The target is the ribonuclease VapC from Bacillales.

Target sequence: MSRGYLLDTNIAIAILTNESNVIDFIQQASRDKMPIYFSAITVSEVFAGLKHEEQLLAEKLFTSKRCIDVTSEIAKLAGTLRRNFKRKGRKLKTPDALIIETASVHELTLVSRDSDMKSVEQELDIPRLNIDAN

Starting nanobody, numbered sequentially along the chain: EVQLVESGGGLVQPGGSLRLSCTTSTSLSSFNLMGWYRQAPGKQRELVASIFNFGMTDYADSMKGRFTISRDNARNTVFLEMNNLTTEDTAVYYCNAISLNKSRSLSDYWGQGTQVTVSS

Co-folded model of the target and the binder:
């Protein structure tokens, strides 16, 4: 069973911009006592695009209790995943592979949108929730 | 004009309890994050607890287990339940609200504070 949700970068951005369907999902997760987490990769991606005005709120969201570091174990697994996709003629970017393997190692459900990981969606071997799906 | 009005402070004996309230002049849904801060004489203002519009909470380590933050959208009110108070909890307690959206800058609102005094 899943130990919580790993929210990918587009979900983290949607939280900061108060997008209602994402906020509703996280409210339900709170009622269900499902913790939410972010990969350090997601934190890096959000901060790279962060406007100065958004920094205070982002800091409050990305406390250490919600952030998961990239370990050497995760890095090795992500590299192996990328090699396997390349053998099949498929491109998987390093940030995505790291996020996927973070979810795998920590037994989390990856939460993403329709536009996220679309080219590899059917080949993921971890639990995934597409927040835009019905 | 957004206004935050704190109430519920006062004098209490060590081991006692208080419930602080922060009532807003606008809907709570207009804020991304609300929270309680405190400032003791001669010290910096410090976070006590915060609550996101989606209900998840954060607490300063020293307050965890003794204090509970909650929100009541129907009353436009955020609460701080404080239990097992000690003299170290004596401070002015401030309500804070933060709002942000894509078309506006961050807005950061503060109440005027309510005094909590823990003394025998």
């Amino acid at each position: 069973m899943s130990r919580g949700y790993l929210l990918d970068t587009n979900i983290a951005i949607a939280i900061l911009t108060n997008e209602s369907n994402v906020i509703d999902f996280i409210q339900q997760a709170s009622r269900d006592k499902m913790p939410i987490y972010f990969s350090a990769i997601t934190v890096s991606e959000v901060f790279a695009g962060l406007k100065h005005e958004e920094q205070l709120l982002a800091e409050k969201l990305f406390t250490s209790k919600r952030c998961i570091d990239v370990t050497s174990e995760i890095a090795k697994l992500a590299g192996t995943l990328r090699r396997n996709f390349k053998r099949k003629g498929r491109k998987l970017k390093t940030p995505d592979a790291l996020i996927i393997e973070t979810a795998s190692v920590h037994e989390l459900t990856l939460v993403s949108r329709d536009s996220d990981m679309k080219s590899v969606e059917q080949e993921l071997d971890i639990p995934r929730l597409n927040i835009d799906a019905n | 004009e957004v206004q935050l009005v704190e109430s519920g402070g006062g004098l209490v004996q060590p081991g006692g309890s208080l419930r602080l309230s922060c009532t807003t002049s606008t809907s709570l849904s207009s804020f991304n994050l609300m929270g309680w801060y405190r400032q003791a004489p001669g010290k910096q203002r410090e976070l006590v607890a915060s609550i996101f519009n989606f209900g998840m909470t954060d607490y300063a380590d020293s307050m965890k287990g003794r204090f509970t933050i909650s929100r009541d959208n129907a009353r436009n009110t955020v609460f701080l339940e404080m239990n097992n108070l000690t003299t170290e909890d004596t401070a002015v307690y401030y309500c804070n609200a933060i709002s942000l959206n894509k078309s506006r800058s961050l807005s950061d609102y503060w109440g005027q504070g309510t005094q909590v005094t823990v003394s025998s």

All structures and binding effects here are computed rather than measured, so they may be mistaken.

## Mutant 1: Phe52→Trp

The first change, Phe52→Trp in the nanobody's CDR2, was expected to enhance affinity. Phenylalanine had rested against Lys60 and Leu61 on a target helix. Tryptophan kept that footing and also reached Leu57, a turn away, so its broader ring probably covered more of a largely nonpolar surface.

Nearby, the binder's Asn32 gained a hydrogen bond to the backbone of target Leu16, while its Met56 traded target Ile26, Ala29 and Ser30 for Arg66. This mutant became the working design.

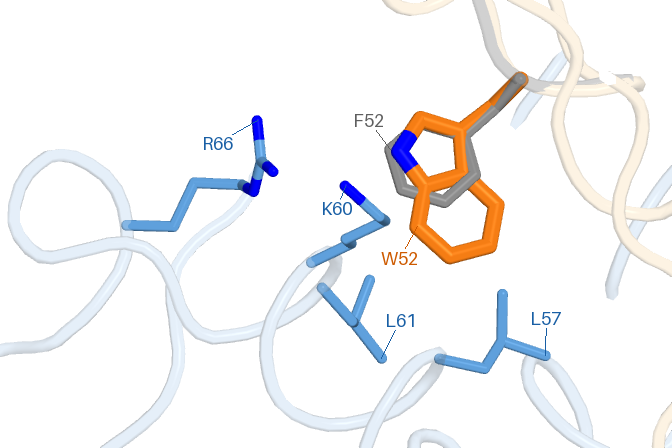
Phe52→Trp beside target Leu57, Lys60, Leu61 and Arg66, with the old side chain in gray, the new one in orange and target residues in blue. Each close-up shows one of several predicted models, with close polar atoms joined by dashes; a bond that most other predictions lack is treated as absent in the text.

## Mutant 2: Asn32→Met/Leu100→Asn

Combining Asn32→Met in CDR1 with Leu100→Asn in CDR3 left computed binding about level. Met32 gave up the hydrogen bond to target Leu16, but stayed against Leu57 and added Asn18. At binder position 100, leucine had lain against target Glu54 and Leu57, whereas asparagine only grazed Asn18.

One site became greasier and the other more polar. Their effects may have cancelled, or both may have been small. Neither change was kept.

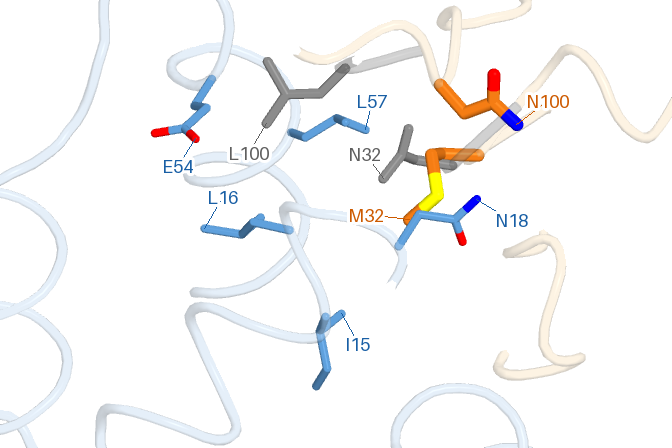
Asn32→Met/Leu100→Asn with target Ile15, Leu16, Asn18, Glu54 and Leu57.

## Mutant 3: Leu100→Glu

With Leu100→Glu, computed binding went down. The glutamate still reached target Leu57 and also met Glu53, but it brought a negative charge close to target Glu54. Repulsion on this acidic stretch of helix is a likely explanation. The binder also lost hydrogen bonds from Asn32 to target Leu16 and from Asn53 to target Gln27. The working design kept Leu100.

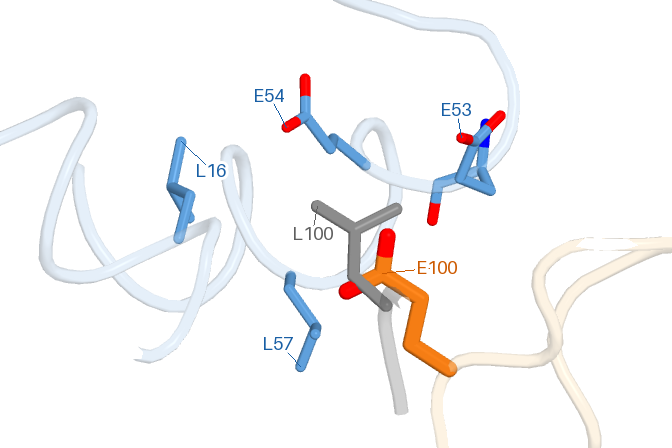
Leu100→Glu with target Leu16, Glu53, Glu54 and Leu57.

## Mutant 4: Leu100→Asp

Leu100→Asp was expected to reduce affinity relative to the working design. The short acid made only glancing contact with target Leu16, Thr17 and Leu57, and the same hydrogen bonds from binder Asn32 and Asn53 disappeared.

Asparagine is about the same size and had also made little contact, yet it was tolerated, albeit alongside Met32. That suggests negative charge was more of a problem here than lost packing. The change was dropped.

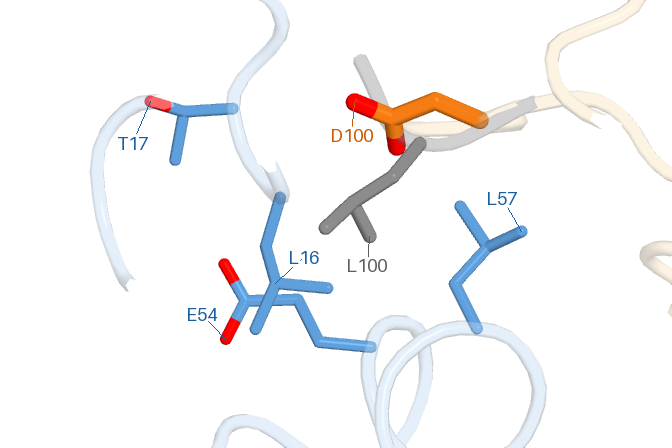
Leu100→Asp with target Leu16, Thr17, Glu54 and Leu57.

## Mutant 5: Phe54→Tyr

Computed binding fell with Phe54→Tyr in CDR2. Phenylalanine had nestled among the target's helical residues Ile15, Ile23, Ile26 and Gln27. Tyrosine met exactly the same neighbors, so its contacts alone did not explain the drop.

One possibility is that the added hydroxyl paid a price for leaving water and entering an isoleucine-rich site. Elsewhere, binder Arg104 came close to the similarly charged target Lys51, and the Asn32 and Asn53 hydrogen bonds were lost again. Phe54 stayed.

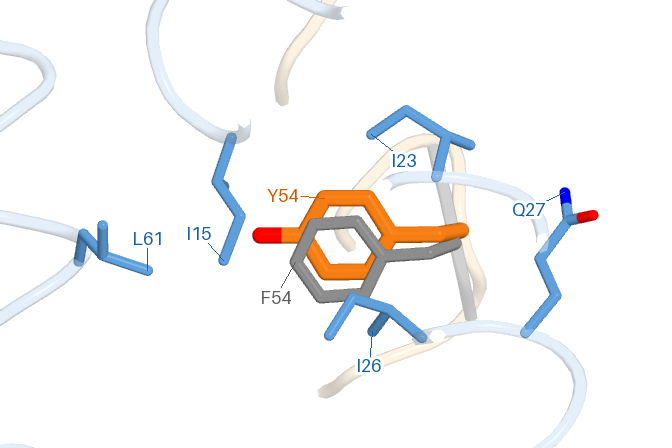
Phe54→Tyr with target Ile15, Ile23, Ile26, Gln27 and Leu61.

## Mutant 6: Ser29→Phe/Asn101→Ser

Pairing Ser29→Phe in CDR1 with Asn101→Ser in CDR3 raised computed binding. Ser29 had brushed target Asn18, and phenylalanine brushed both Asn18 and Gln27. Binder position 101 had no lasting contact with the target before or after.

The binder's Met56 left target Arg66 and returned to Ile26 and Ser30, which hints at an indirect effect on how the loops sat. The new side chains' own contacts explained little, and neither change can be credited alone. Both joined Trp52 in the working design.

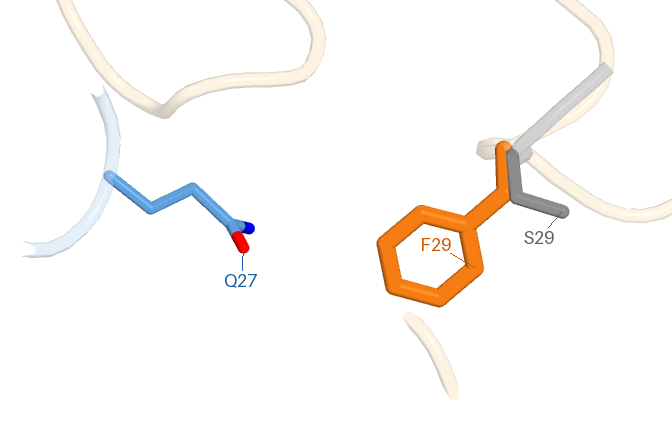
The Ser29→Phe change of this mutant, with target Gln27.

## Mutant 7: Trp52→Glu

Trp52→Glu was expected to reduce affinity sharply. Glutamate formed a salt bridge with target Arg66, but gave up the tryptophan's packing against Leu57, Lys60 and Leu61. The hydrogen bond from the binder's framework residue Tyr37 to target Lys60 also broke, and binder Phe54 slipped away from target Ile23.

An ion pair must compete with water, and this one apparently could not repay the loss of a broad nonpolar contact. The working design retained its tryptophan.

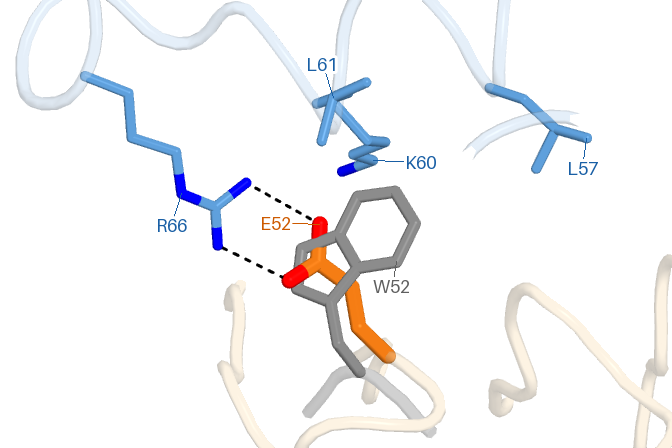
Trp52→Glu with target Leu57, Lys60, Leu61 and Arg66.

## Mutant 8: Phe54→Met

Phe54→Met made little difference to computed binding. Methionine held on to target Ile15, Ile23 and Ile26 and let go of Gln27, while the binder's Trp52 gained contact with Ile15.

A flexible, nonpolar chain could seemingly stand in for the ring, suggesting that this site depended more on hydrophobic filling than on aromaticity. With nothing gained, the working design kept Phe54.

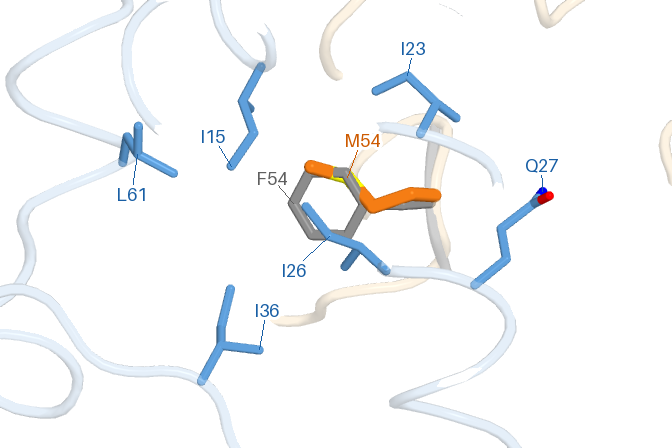
Phe54→Met with target Ile15, Ile23, Ile26, Gln27, Ile36 and Leu61.

## Mutant 9: Phe54→Tyr

Phe54→Tyr was tried again, now alongside Phe29 and Ser101, and computed binding went down steeply. Tyrosine once more matched phenylalanine's contacts with target Ile15, Ile23, Ile26 and Gln27, and binder Arg104 again approached target Lys51.

The surroundings loosened, as binder Asn53, Met56 and Leu100 lost touch with target Ile23, Ser30 and Leu16, respectively. A drop in both backgrounds strengthened the suspicion that the hydroxyl fitted poorly, though why this drop was larger remained unclear. The mutant was set aside.

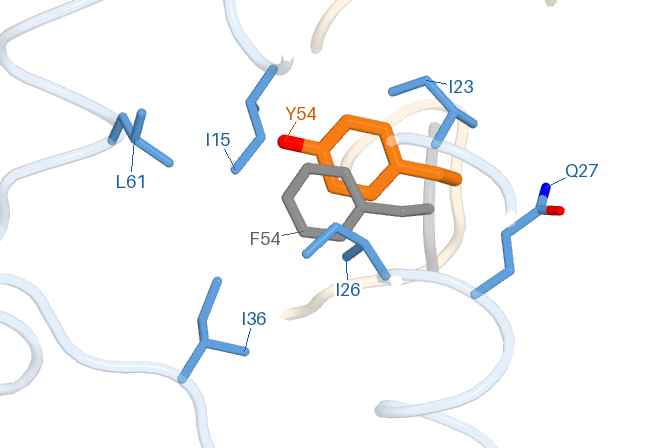
Phe54→Tyr with target Ile15, Ile23, Ile26, Gln27, Ile36 and Leu61.

## Mutant 10: Leu106→Pro

In CDR3, Leu106→Pro was expected to reduce affinity. Leucine had leaned on Glu53 and Leu56 of the target helix, whereas proline made no sustained contact. Proline has a short reach and restricts the backbone, so it may have both emptied the site and reshaped the loop.

Binder Asp108 picked up contact with target Leu56, but Asn32 lost its hydrogen bond to target Leu16. The change was not carried forward.

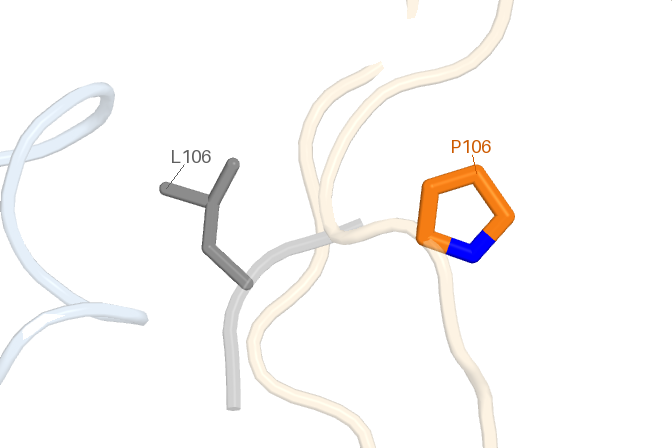
Leu106→Pro, with the old binder laid onto the new pose and no target residue close enough to be drawn.

## Mutant 11: Arg104→Gln/Leu106→Ile

The CDR3 pair Arg104→Gln/Leu106→Ile lowered computed binding. Arginine had formed a salt bridge with target Glu54, donated a hydrogen bond to the backbone of Gly49 and lain against Lys51. The shorter, neutral glutamine did none of this and merely skimmed Glu53.

Ile106 preserved leucine's contacts with target Glu53 and Leu56 and added Leu57. The missing arginine therefore looks the likelier cause, although neither change was tested alone. Both were discarded.

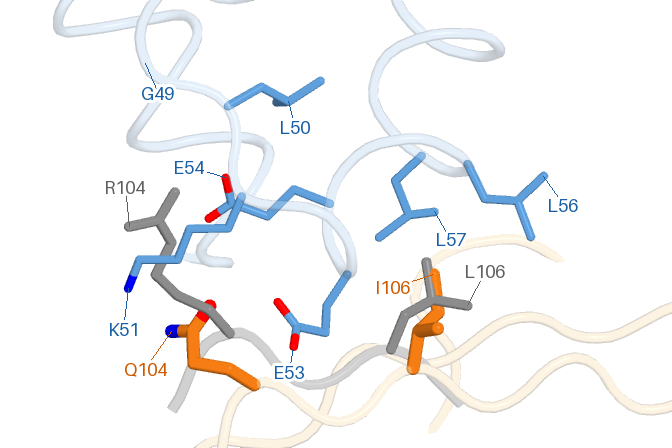
Arg104→Gln/Leu106→Ile with target Gly49, Leu50, Lys51, Glu53, Glu54, Leu56 and Leu57.

## Mutant 12: Leu33→Ala

Computed binding went down when Leu33→Ala was made in CDR1. Leucine had sat against target Leu57 and Lys60, the same residues that binder Trp52 helped cover. Alanine's methyl group only just reached Lys60.

Nothing else shifted noticeably at the interface, so the simplest reading is that the shorter side chain left a gap in the hydrophobic packing. Leu33 remained in the working design.

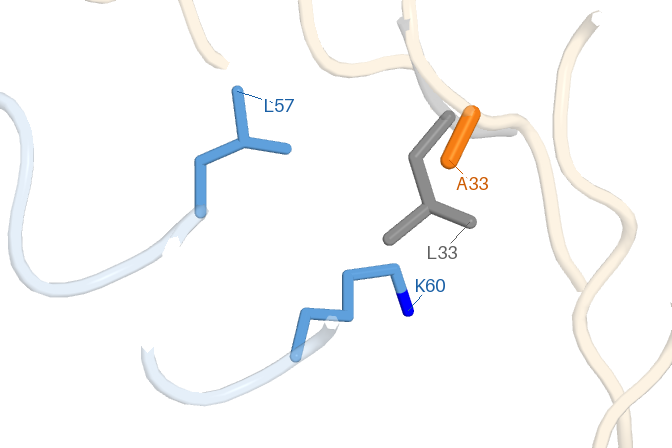
Leu33→Ala with target Leu57 and Lys60.

## Mutant 13: Leu106→Phe

Leu106→Phe was expected to enhance affinity. Where leucine had contacted target Glu53 and Leu56, phenylalanine lay against Glu53 and Glu54. Glutamates have nonpolar stems beneath their charged tips, and a flat ring can rest on these without adding charge.

Binder Lys102 also gained a backbone-to-backbone hydrogen bond with target Thr17, and binder Asn32 gained a hydrogen bond to the backbone of target Ile15. Part of the benefit may thus have come from better seating of the loops. Phe106 was added to the working design.

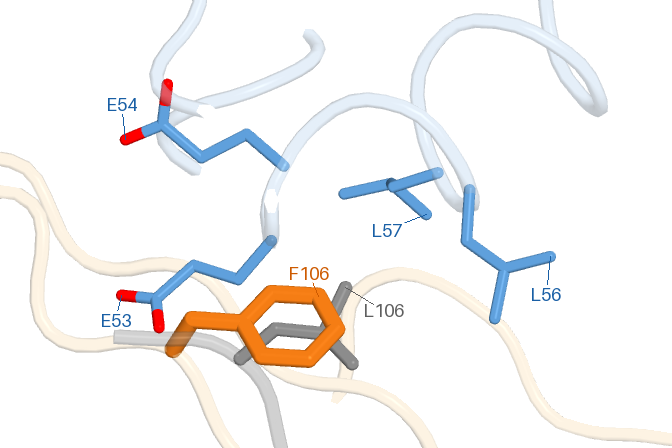
Leu106→Phe with target Glu53, Glu54, Leu56 and Leu57.

## Mutant 14: Lys102→Pro

After Lys102→Pro in CDR3, computed binding was essentially unchanged. The backbone hydrogen bond to target Thr17 vanished, and proline stayed only loosely in touch with Thr17 and Asn18.

That bond was apparently dispensable, or a stiffer loop made up for it. The working design kept Lys102.

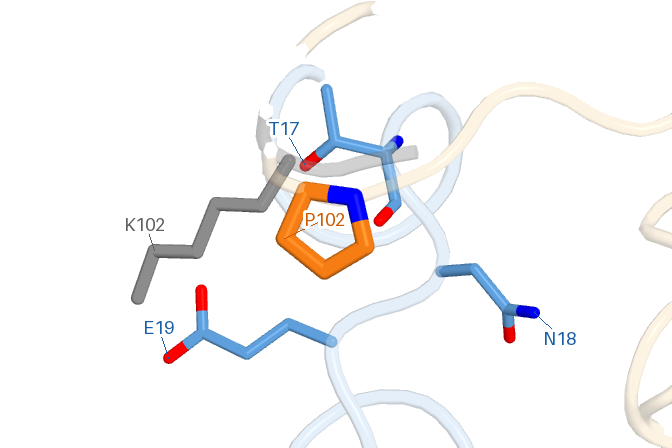
Lys102→Pro with target Thr17, Asn18 and Glu19.

## Mutant 15: Phe54→Gln

Phe54→Gln sent computed binding down. In the working design, phenylalanine reached target Ile15, Ile23, Ile26 and Gln27, as well as Ile36 on a strand. Glutamine retained only Ile23 and Ile26, and binder Asn32 lost its hydrogen bond to target Ile15.

Glutamine is close in length to the tolerated methionine, so its polar amide was probably the difficulty, in line with the tyrosine results. Phe54 was retained.

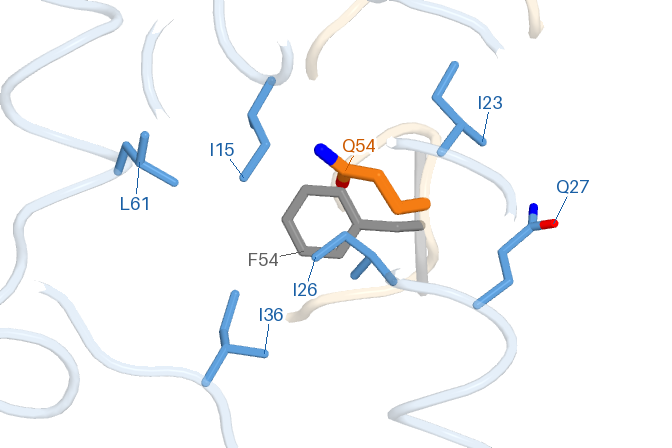
Phe54→Gln with target Ile15, Ile23, Ile26, Gln27, Ile36 and Leu61.

## The final design

The best design was mutant 13, carrying Ser29→Phe/Phe52→Trp/Asn101→Ser/Leu106→Phe. Its computed binding was far above that of the starting nanobody, and its interface was predicted with confidence.

Final sequence: EVQLVESGGGLVQPGGSLRLSCTTSTSLFSFNLMGWYRQAPGKQRELVASIWNFGMTDYADSMKGRFTISRDNARNTVFLEMNNLTTEDTAVYYCNAISLSKSRSFSDYWGQGTQVTVSS

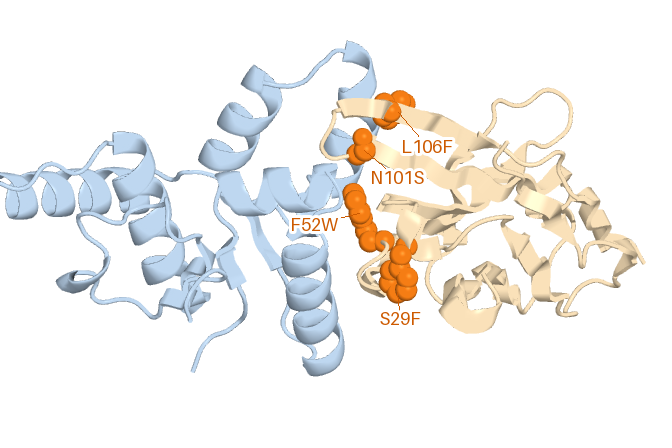
The whole final complex, with the target in pale blue, the binder in pale orange and the side chains that differ from the start as orange spheres.

## What this target wants

The predictions favored large nonpolar side chains on two target patches. Over Leu57, Lys60 and Leu61, they preferred tryptophan at binder position 52, supported by leucine at 33. Among the target's Ile15, Ile23, Ile26 and Ile36, they favored phenylalanine or methionine at binder position 54.

Along target Glu53 and Glu54, the preferred CDR3 had phenylalanine at 106, an uncharged residue such as leucine at 100, and probably arginine at 104 for its salt bridge. Binder Phe29 and Ser101 were supported only as a pair, and position 102 tolerated proline. The final model also had hydrogen bonds from binder Asn32, Tyr37, Asn53 and Thr57, and salt bridges from Asp58 to target Lys65 and Arg66, though these roles were never tested in isolation.

The predictions argued against acids at binder position 100, polar groups at 54, alanine at 33 and proline at 106. They also strongly disfavored trading the ring at 52 for a salt bridge.